# Minibinder variants against a bZIP domain-containing protein

The target was a bZIP domain-containing protein, or possibly one domain of it. Its binding site ran along a helical face, from a basic patch through an aliphatic stripe to a stretch of mixed polar and hydrophobic side chains.

Target sequence: MNKRQRRKHRLELKVRQLESEIFVLSRENMDLYDKVMEYKTELNSLRQAQERHEAECSQNVQATNAEFSKIRYEMKRLKKPFWKR

Starting minibinder, 92 residues: SLEDFLVDAYDQVLSPLNPSRVRGRRLVREARANGESDAVVTAIEPATTTRQLNGARAILALSLRHLASDDPFDEEHNAEIAREIRAVLAAQ

Backbone model:
Amino acid sequence: MNKRQRRKHRLELKVRQLESEIFVLSRENMDLYDKVMEYKTELNSLRQAQERHEAECSQNVQATNAEFSKIRYEMKRLKKPFWKR
Amino acid sequence: SLEDFLVDAYDQVLSPLNPSRVRGRRLVREARANGESDAVVTAIEPATTTRQLNGARAILALSLRHLASDDPFDEEHNAEIAREIRAVLAAQ
Repeated sequence: MNKRQRRKHRLELKVRQLESEIFVLSRENMDLYDKVMEYKTELNSLRQAQERHEAECSQNVQATNAEFSKIRYEMKRLKKPFWKR
Repeated sequence: SLEDFLVDAYDQVLSPLNPSRVRGRRLVREARANGESDAVVTAIEPATTTRQLNGARAILALSLRHLASDDPFDEEHNAEIAREIRAVLAAQ
């Protein structure tokens, strides 16, 4: 074989090896992405739970403030002179 | 030769010293040293491995395109393949 034929033969051998290594790398990469997707799903669930908790806390603050406003109003009514009721 | 360049590019892209893999290993070490969660650490390697995999696929496609060519004197075609090899290596 001349030099060009030997170089082409070497490249053909490397192509076969490369196809095999691409298959292995692709399998490994797919497994890694599956694990990342598992973590991503878990983090999204935790974020949704946190948002729900924050909304509940905000509602409790609003309800507490509303109760305090009612108490202040009732106290003002009780402090009025008896003939003004 | 173009054949030798493709073989060299193949070896560079699949090397443990591939720039994307070196960067990935460094980022993992730094993330662990900073106390990052397993989720953060696990997410680093797929991105750097994907870049290496895309490089390997590109070299394969260029090798097959070169091997399918019957005209060793088509300088424009050969220059295009050589330019694409350099682009693949630069993207790593």

All structures and binding outcomes here were computed, and none came from an assay. The binder met the target mainly through its helices 1 and 3. Each variant was built on and compared with the baseline, the best design up to that point. Mutated positions are always the binder's.

## L14->P/A39->L/R57->P

In helix 1, L14 rested on target L18 and E21. In helix 3, A39 touched target Y39 and R57 touched I22. This binder was predicted to bind far more weakly than the baseline and could not be placed reliably. Prolines probably disrupted both helices, although no mutation was tested alone.

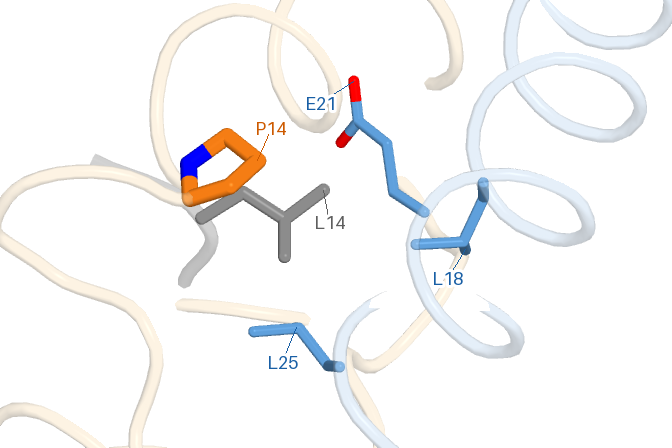
L14->P laid onto the baseline pose, with the old side chain gray, the new one orange, and target L18, E21 and L25 blue. In every panel, a dashed line is a polar contact in that particular model; the discussion ignores those that don't recur across predictions.

## V7->I/T50->K

V7 in helix 1 lay against target L11 and K14, while T50 in helix 3 hydrogen-bonded to N29 and Y33. The computed verdict was inconsequential, and the baseline stayed. I7 additionally reached target R10, whereas K50 lost both hydrogen bonds and leaned on Y33. Gains and losses may have cancelled.

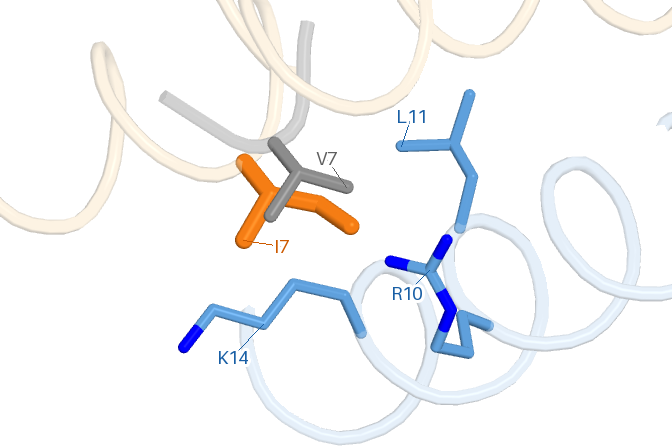
V7->I beside target R10, L11 and K14.

## E3->N/A43->G

E3, early in helix 1, formed a salt bridge with target R7 and touched K8 and L11; A43 in helix 3 grazed V36. The pair was predicted to disfavor complex formation. N3 contacted only target R7, hydrogen-bonding to its backbone. Shorter reach, lost charge or a helix loosened by glycine could each have contributed.

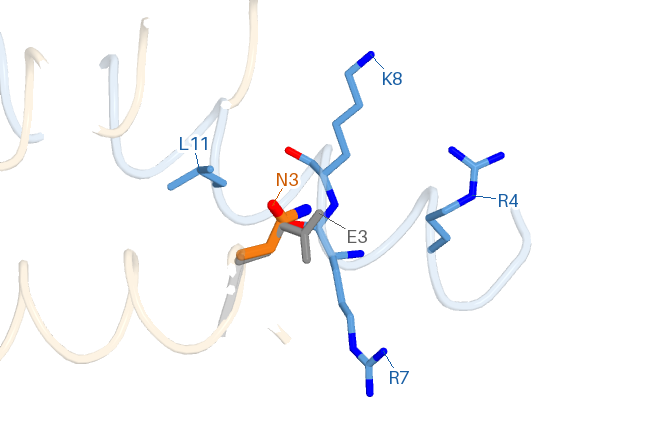
E3->N with target R4, R7, K8 and L11.

## E3->W/A56->S

E3 faced the basic patch around target R7, and A56 in helix 3 sat against I22. With these mutations, the complex was expected to form far less readily. No dependable pose emerged. Tryptophan plausibly crowded the patch without complementing its charge, while serine put a hydroxyl against a nonpolar surface.

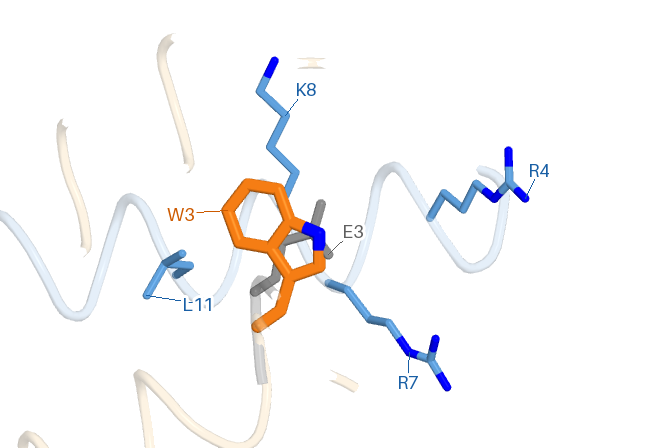
E3->W near target R4, R7, K8 and L11.

## Y10->F/R21->G/L60->Q

Y10 in helix 1 touched target K14 and L18 and hydrogen-bonded to Q17 and E21. R21 in helix 2 skimmed target L25, and L60 in helix 3 covered L18, E19 and I22. Predicted binding was weaker, with the geometry unresolved. Possible causes included the missing tyrosine hydroxyl and a polar glutamine on the aliphatic stripe.

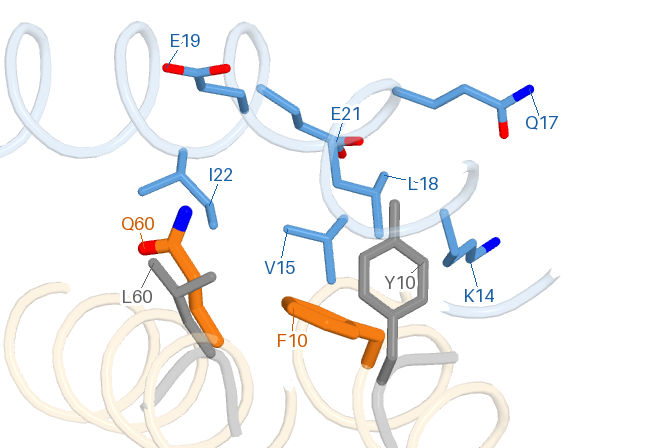
Y10->F/L60->Q around target Q17, L18, E21 and I22.

## L14->Y/T50->Y/S63->I

L14 contacted target L18 and E21, T50 bonded to N29 and Y33, and S63 in helix 3 just reached L11 and V15. The modelled effect was detrimental. Three larger side chains may have held the helices apart, but the placement was too uncertain to tell.

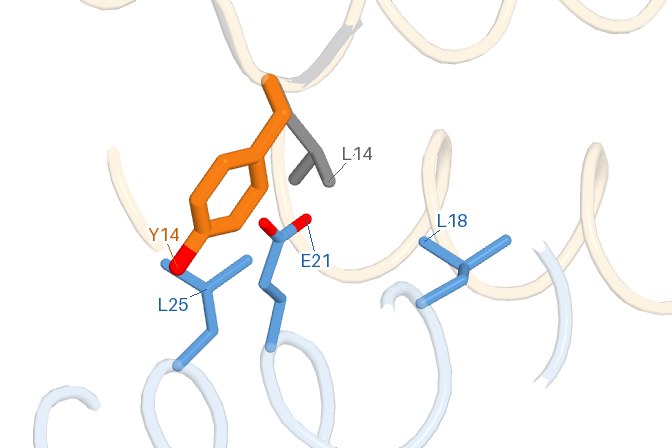
L14->Y with target L18, E21 and L25.

## E3->R/R57->Q/L67->S

E3 paired with target R7, R57 lay on I22, and L67, late in helix 3, met L11 and E12. The set was predicted to disfavor complex formation strongly and gave no trustworthy arrangement. Arginine likely repelled the basic patch, and serine would have removed hydrophobic cover from target L11.

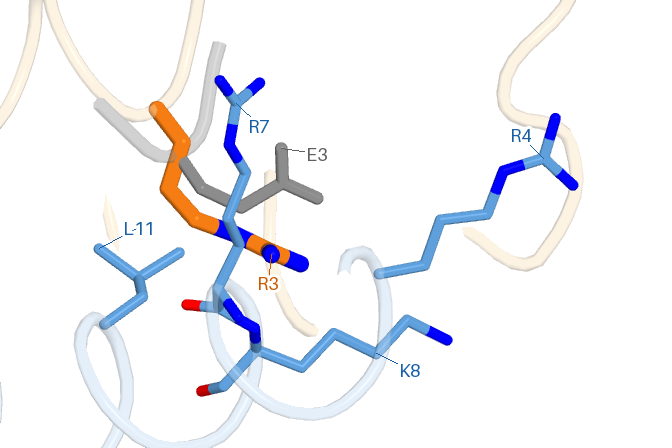
E3->R among target R4, R7, K8 and L11.

## A43->F/L60->V

A43 sat at the edge of target V36, while L60 spanned L18, E19 and I22. The mutated complex was expected to form less readily, and its contacts could not be assigned. Valine may have been too short for the stripe, or phenylalanine too large for alanine's space.

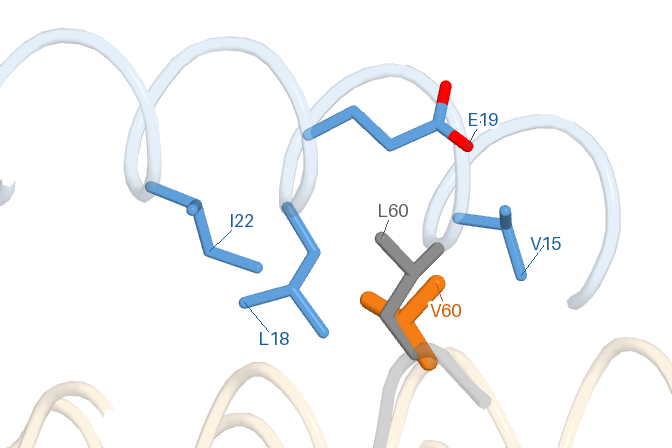
L60->V facing target V15, L18, E19 and I22.

## P46->F/H66->K/F73->D

In helix 3, P46 touched target L32, Y33 and V36, and H66 brushed L11. Loop residue F73 had no lasting target contact. This binder was predicted to bind more strongly and became the baseline.

F46 lay against target N29, L32 and Y33, while K66 and D73 stayed peripheral. Binder D74 gained a salt bridge to target K8, although a few packing contacts lapsed elsewhere. Replacing a helical proline with a broad ring plausibly helped, but its share was not isolated.

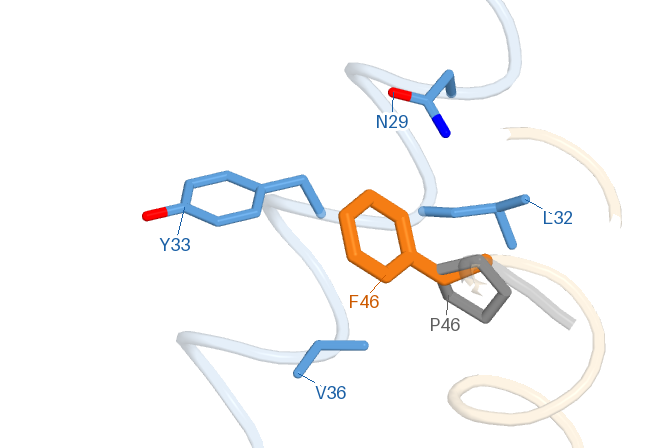
P46->F with target N29, L32, Y33 and V36.

## Y10->D/T42->L/L53->W

Y10 now rested on target L11, K14, V15 and L18. In helix 3, T42 met target Y39, and L53 met I22, L25 and N29. The computed verdict was severely detrimental, without a reliable pose. Burying aspartate among hydrophobic residues was probably costly, and tryptophan may have overfilled position 53.

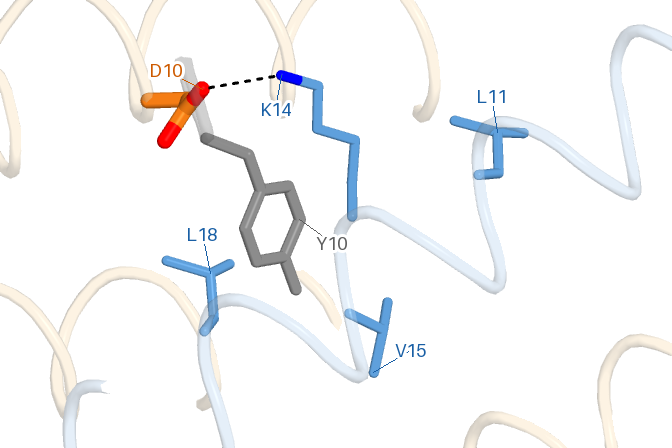
Y10->D beside target L11, K14, V15 and L18.

## A43->L/L53->F/I59->V

Along helix 3, A43 grazed target V36, L53 touched I22, L25 and N29, and I59 touched L18. In the prediction, these mutations strongly disfavored complex formation and left the binding mode uncertain. Crowding at position 43 or 53 was again a candidate, as was reduced cover of target L18.

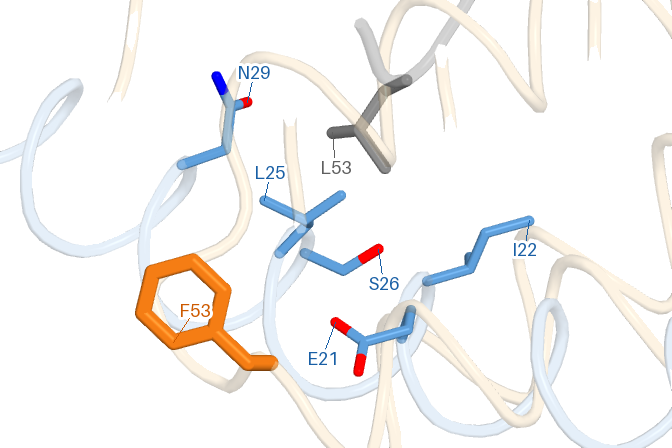
L53->F laid onto the baseline pose, near target I22, L25, S26 and N29.

## F46->I/A56->T

F46 covered target N29, L32 and Y33, and A56 nestled against L18 and I22. The complex was expected to form less readily. I46 exchanged target N29 for V36, and T56 kept only I22. Both replacements were beta-branched, which may have suited this closely packed helix poorly.

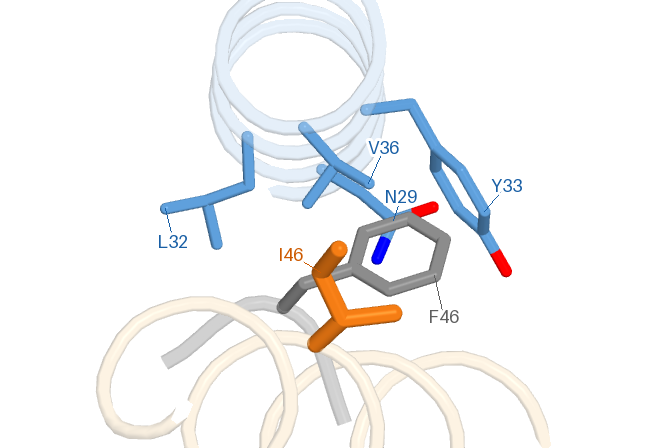
F46->I with target N29, L32, Y33 and V36.

## Y10->I/H77->Q

Y10 lay across target L11, K14, V15 and L18, while H77 in helix 4 hydrogen-bonded to E12. Predicted binding was stronger, and both mutations were carried forward. I10 retained target K14, V15 and L18, Q77 settled against K8, and binder E3 gained a salt bridge to that lysine. A compact aliphatic residue may have fitted the stripe better, though either mutation could have been responsible.

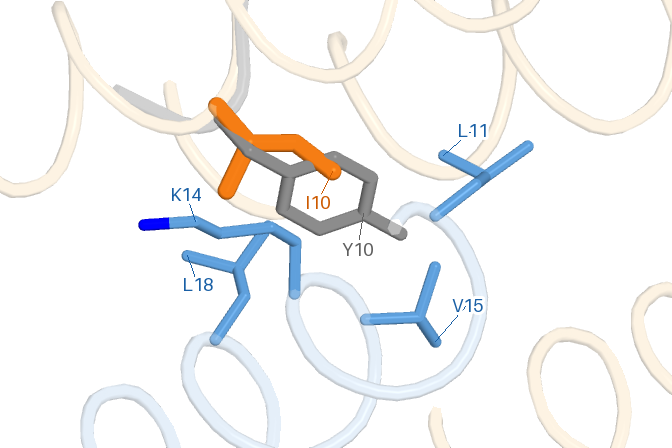
Y10->I facing target L11, K14, V15 and L18.

## L53->V/G55->A

L53 contacted target I22, L25, S26 and N29, whereas nearby G55 had no consistent target partner. The modelled effect was beneficial, and this variant became the baseline.

V53 touched only target L25, but binder R57 now met I22 and hydrogen-bonded to S26, and binder L60 reached E19. Binder E3 lost its salt bridges. The smaller valine may have let helix 3 sit closer, while alanine may have stabilized the helix itself.

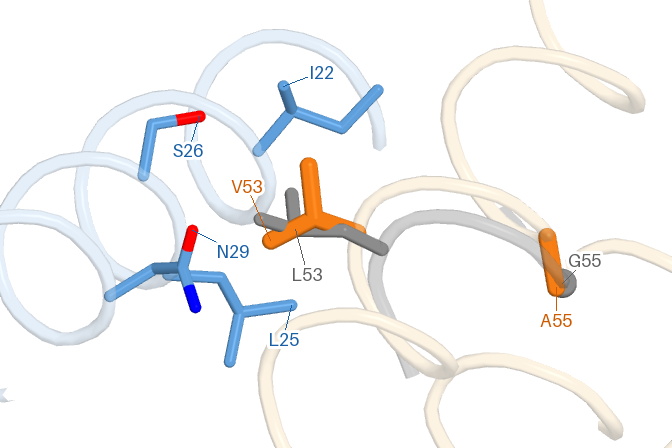
L53->V/G55->A with target I22, L25, S26 and N29.

## D38->E/F46->H

D38 in helix 3 skimmed target Y39, and F46 covered N29, L32, Y33 and V36. The pair seemed to leave predicted complex formation unaffected and was not kept. H46 held all those partners except V36 and added a backbone hydrogen bond to N29, suggesting that another flat ring could serve here.

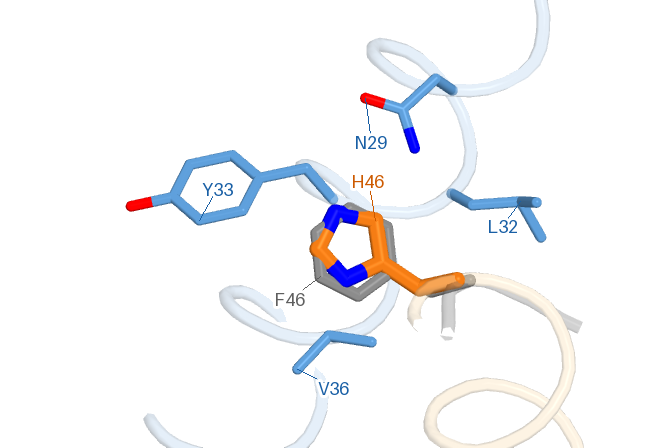
F46->H beside target N29, L32, Y33 and V36.

## D11->Y/Q52->M

D11 in helix 1 formed a salt bridge with target K14, and Q52 in helix 3 hardly reached L25. The complex was expected to form about as readily, so the baseline stood. Y11 made no persistent contact, while M52 rested on target L25. Either the new packing offset the lost bridge, or that bridge may have mattered little.

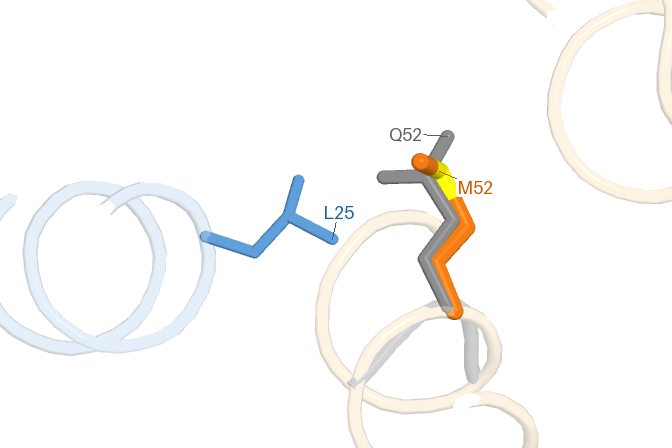
Q52->M next to target L25.

## D11->W/T49->W

D11 paired with target K14, and T49 in helix 3 touched N29. This binder was predicted to bind about as strongly and was not adopted. W11 only brushed target K14, while W49 spread over E28, N29 and L32 and hydrogen-bonded to E28. Position 49 apparently had room for bulk, but the added contacts brought no net gain.

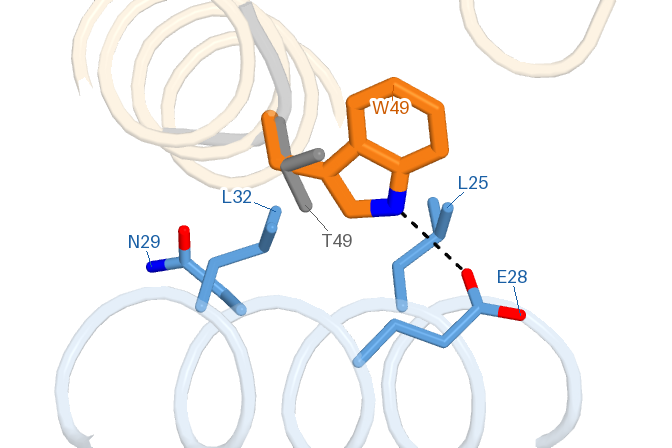
T49->W with target L25, E28, N29 and L32.

## V13->I/L14->F

In helix 1, V13 grazed target L18, and L14 lay on Q17, L18 and E21. The computed verdict was neutral, leaving the baseline unchanged. I13 had no stable target contact, and F14 traded target Q17 for L25. The ring appeared to supply comparable packing.

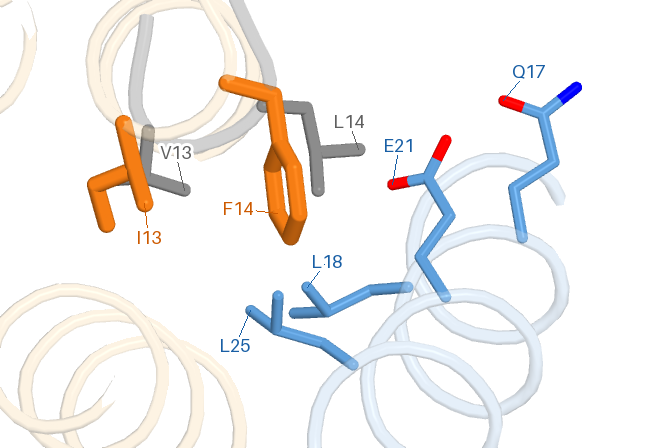
V13->I/L14->F near target Q17, L18, E21 and L25.

## L6->K/D11->E

L6 in helix 1 sat against target L11, and D11 bridged to K14. The pair was predicted to disfavor complex formation strongly. The binder shifted: K6 made no sustained contact, E11 paired with target R10, and binder D4 lost its own bridge to R10. Since other replacements of D11 had been tolerated, a lysine in place of hydrophobic packing was the likelier cause, though it was not tested alone.

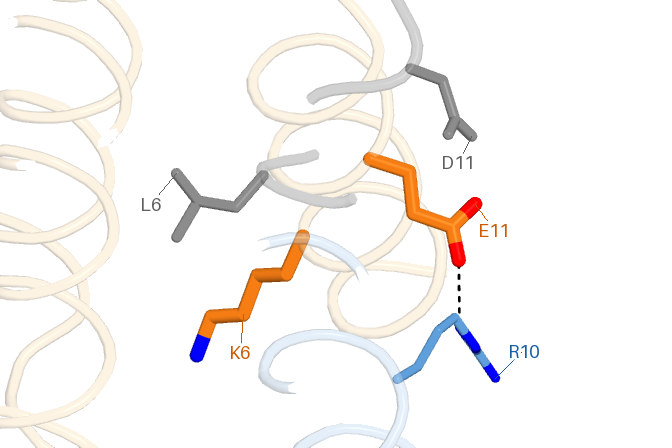
L6->K/D11->E near target R10, with the baseline binder laid onto the new pose.

## The resulting design

The best design carried P46->F/H66->K/F73->D, Y10->I/H77->Q and L53->V/G55->A. It ranked far above the start in predicted binding, with a confidently modelled interface.

Final sequence: SLEDFLVDAIDQVLSPLNPSRVRGRRLVREARANGESDAVVTAIEFATTTRQVNAARAILALSLRKLASDDPDDEEQNAEIAREIRAVLAAQ

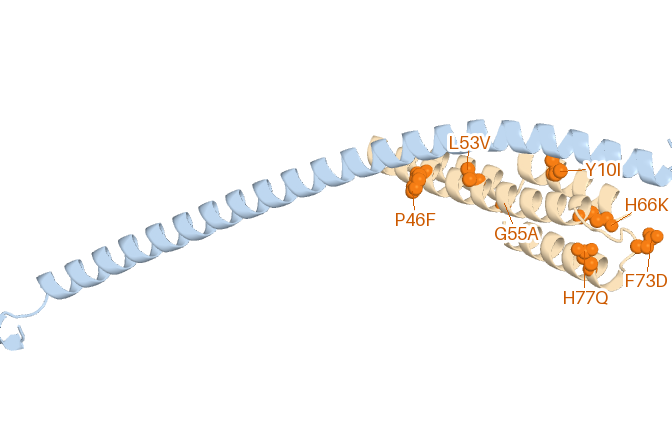
The final complex, with the target pale blue, the binder pale orange, and side chains that differ from the start as orange spheres.

## What this target wanted from a binder

The predictions favored hydrophobic cover of target L11, L18, I22 and L25, supplied by binder L6, V7, I10 and L14 in helix 1 and V53, A56, L60 and L67 in helix 3. Compact residues suited positions 53 and 56, and a flat ring suited position 46, over target N29, L32 and Y33.

Polar contacts complemented this core in the best model. Binder T50 and R57 hydrogen-bonded to target N29 and S26, respectively, while acidic D4 paired with target R7 and R10, and D73 with R4. Binder positions 11, 49 and 52 accepted larger residues without a net benefit.

The predictions argued against new prolines in the contact helices, charged or polar replacements at positions 6, 10, 60 and 67, large aromatics at 53, and exchanging E3 for a neutral or basic residue. Because mutations were always made in groups, each of these single-position preferences remained an inference.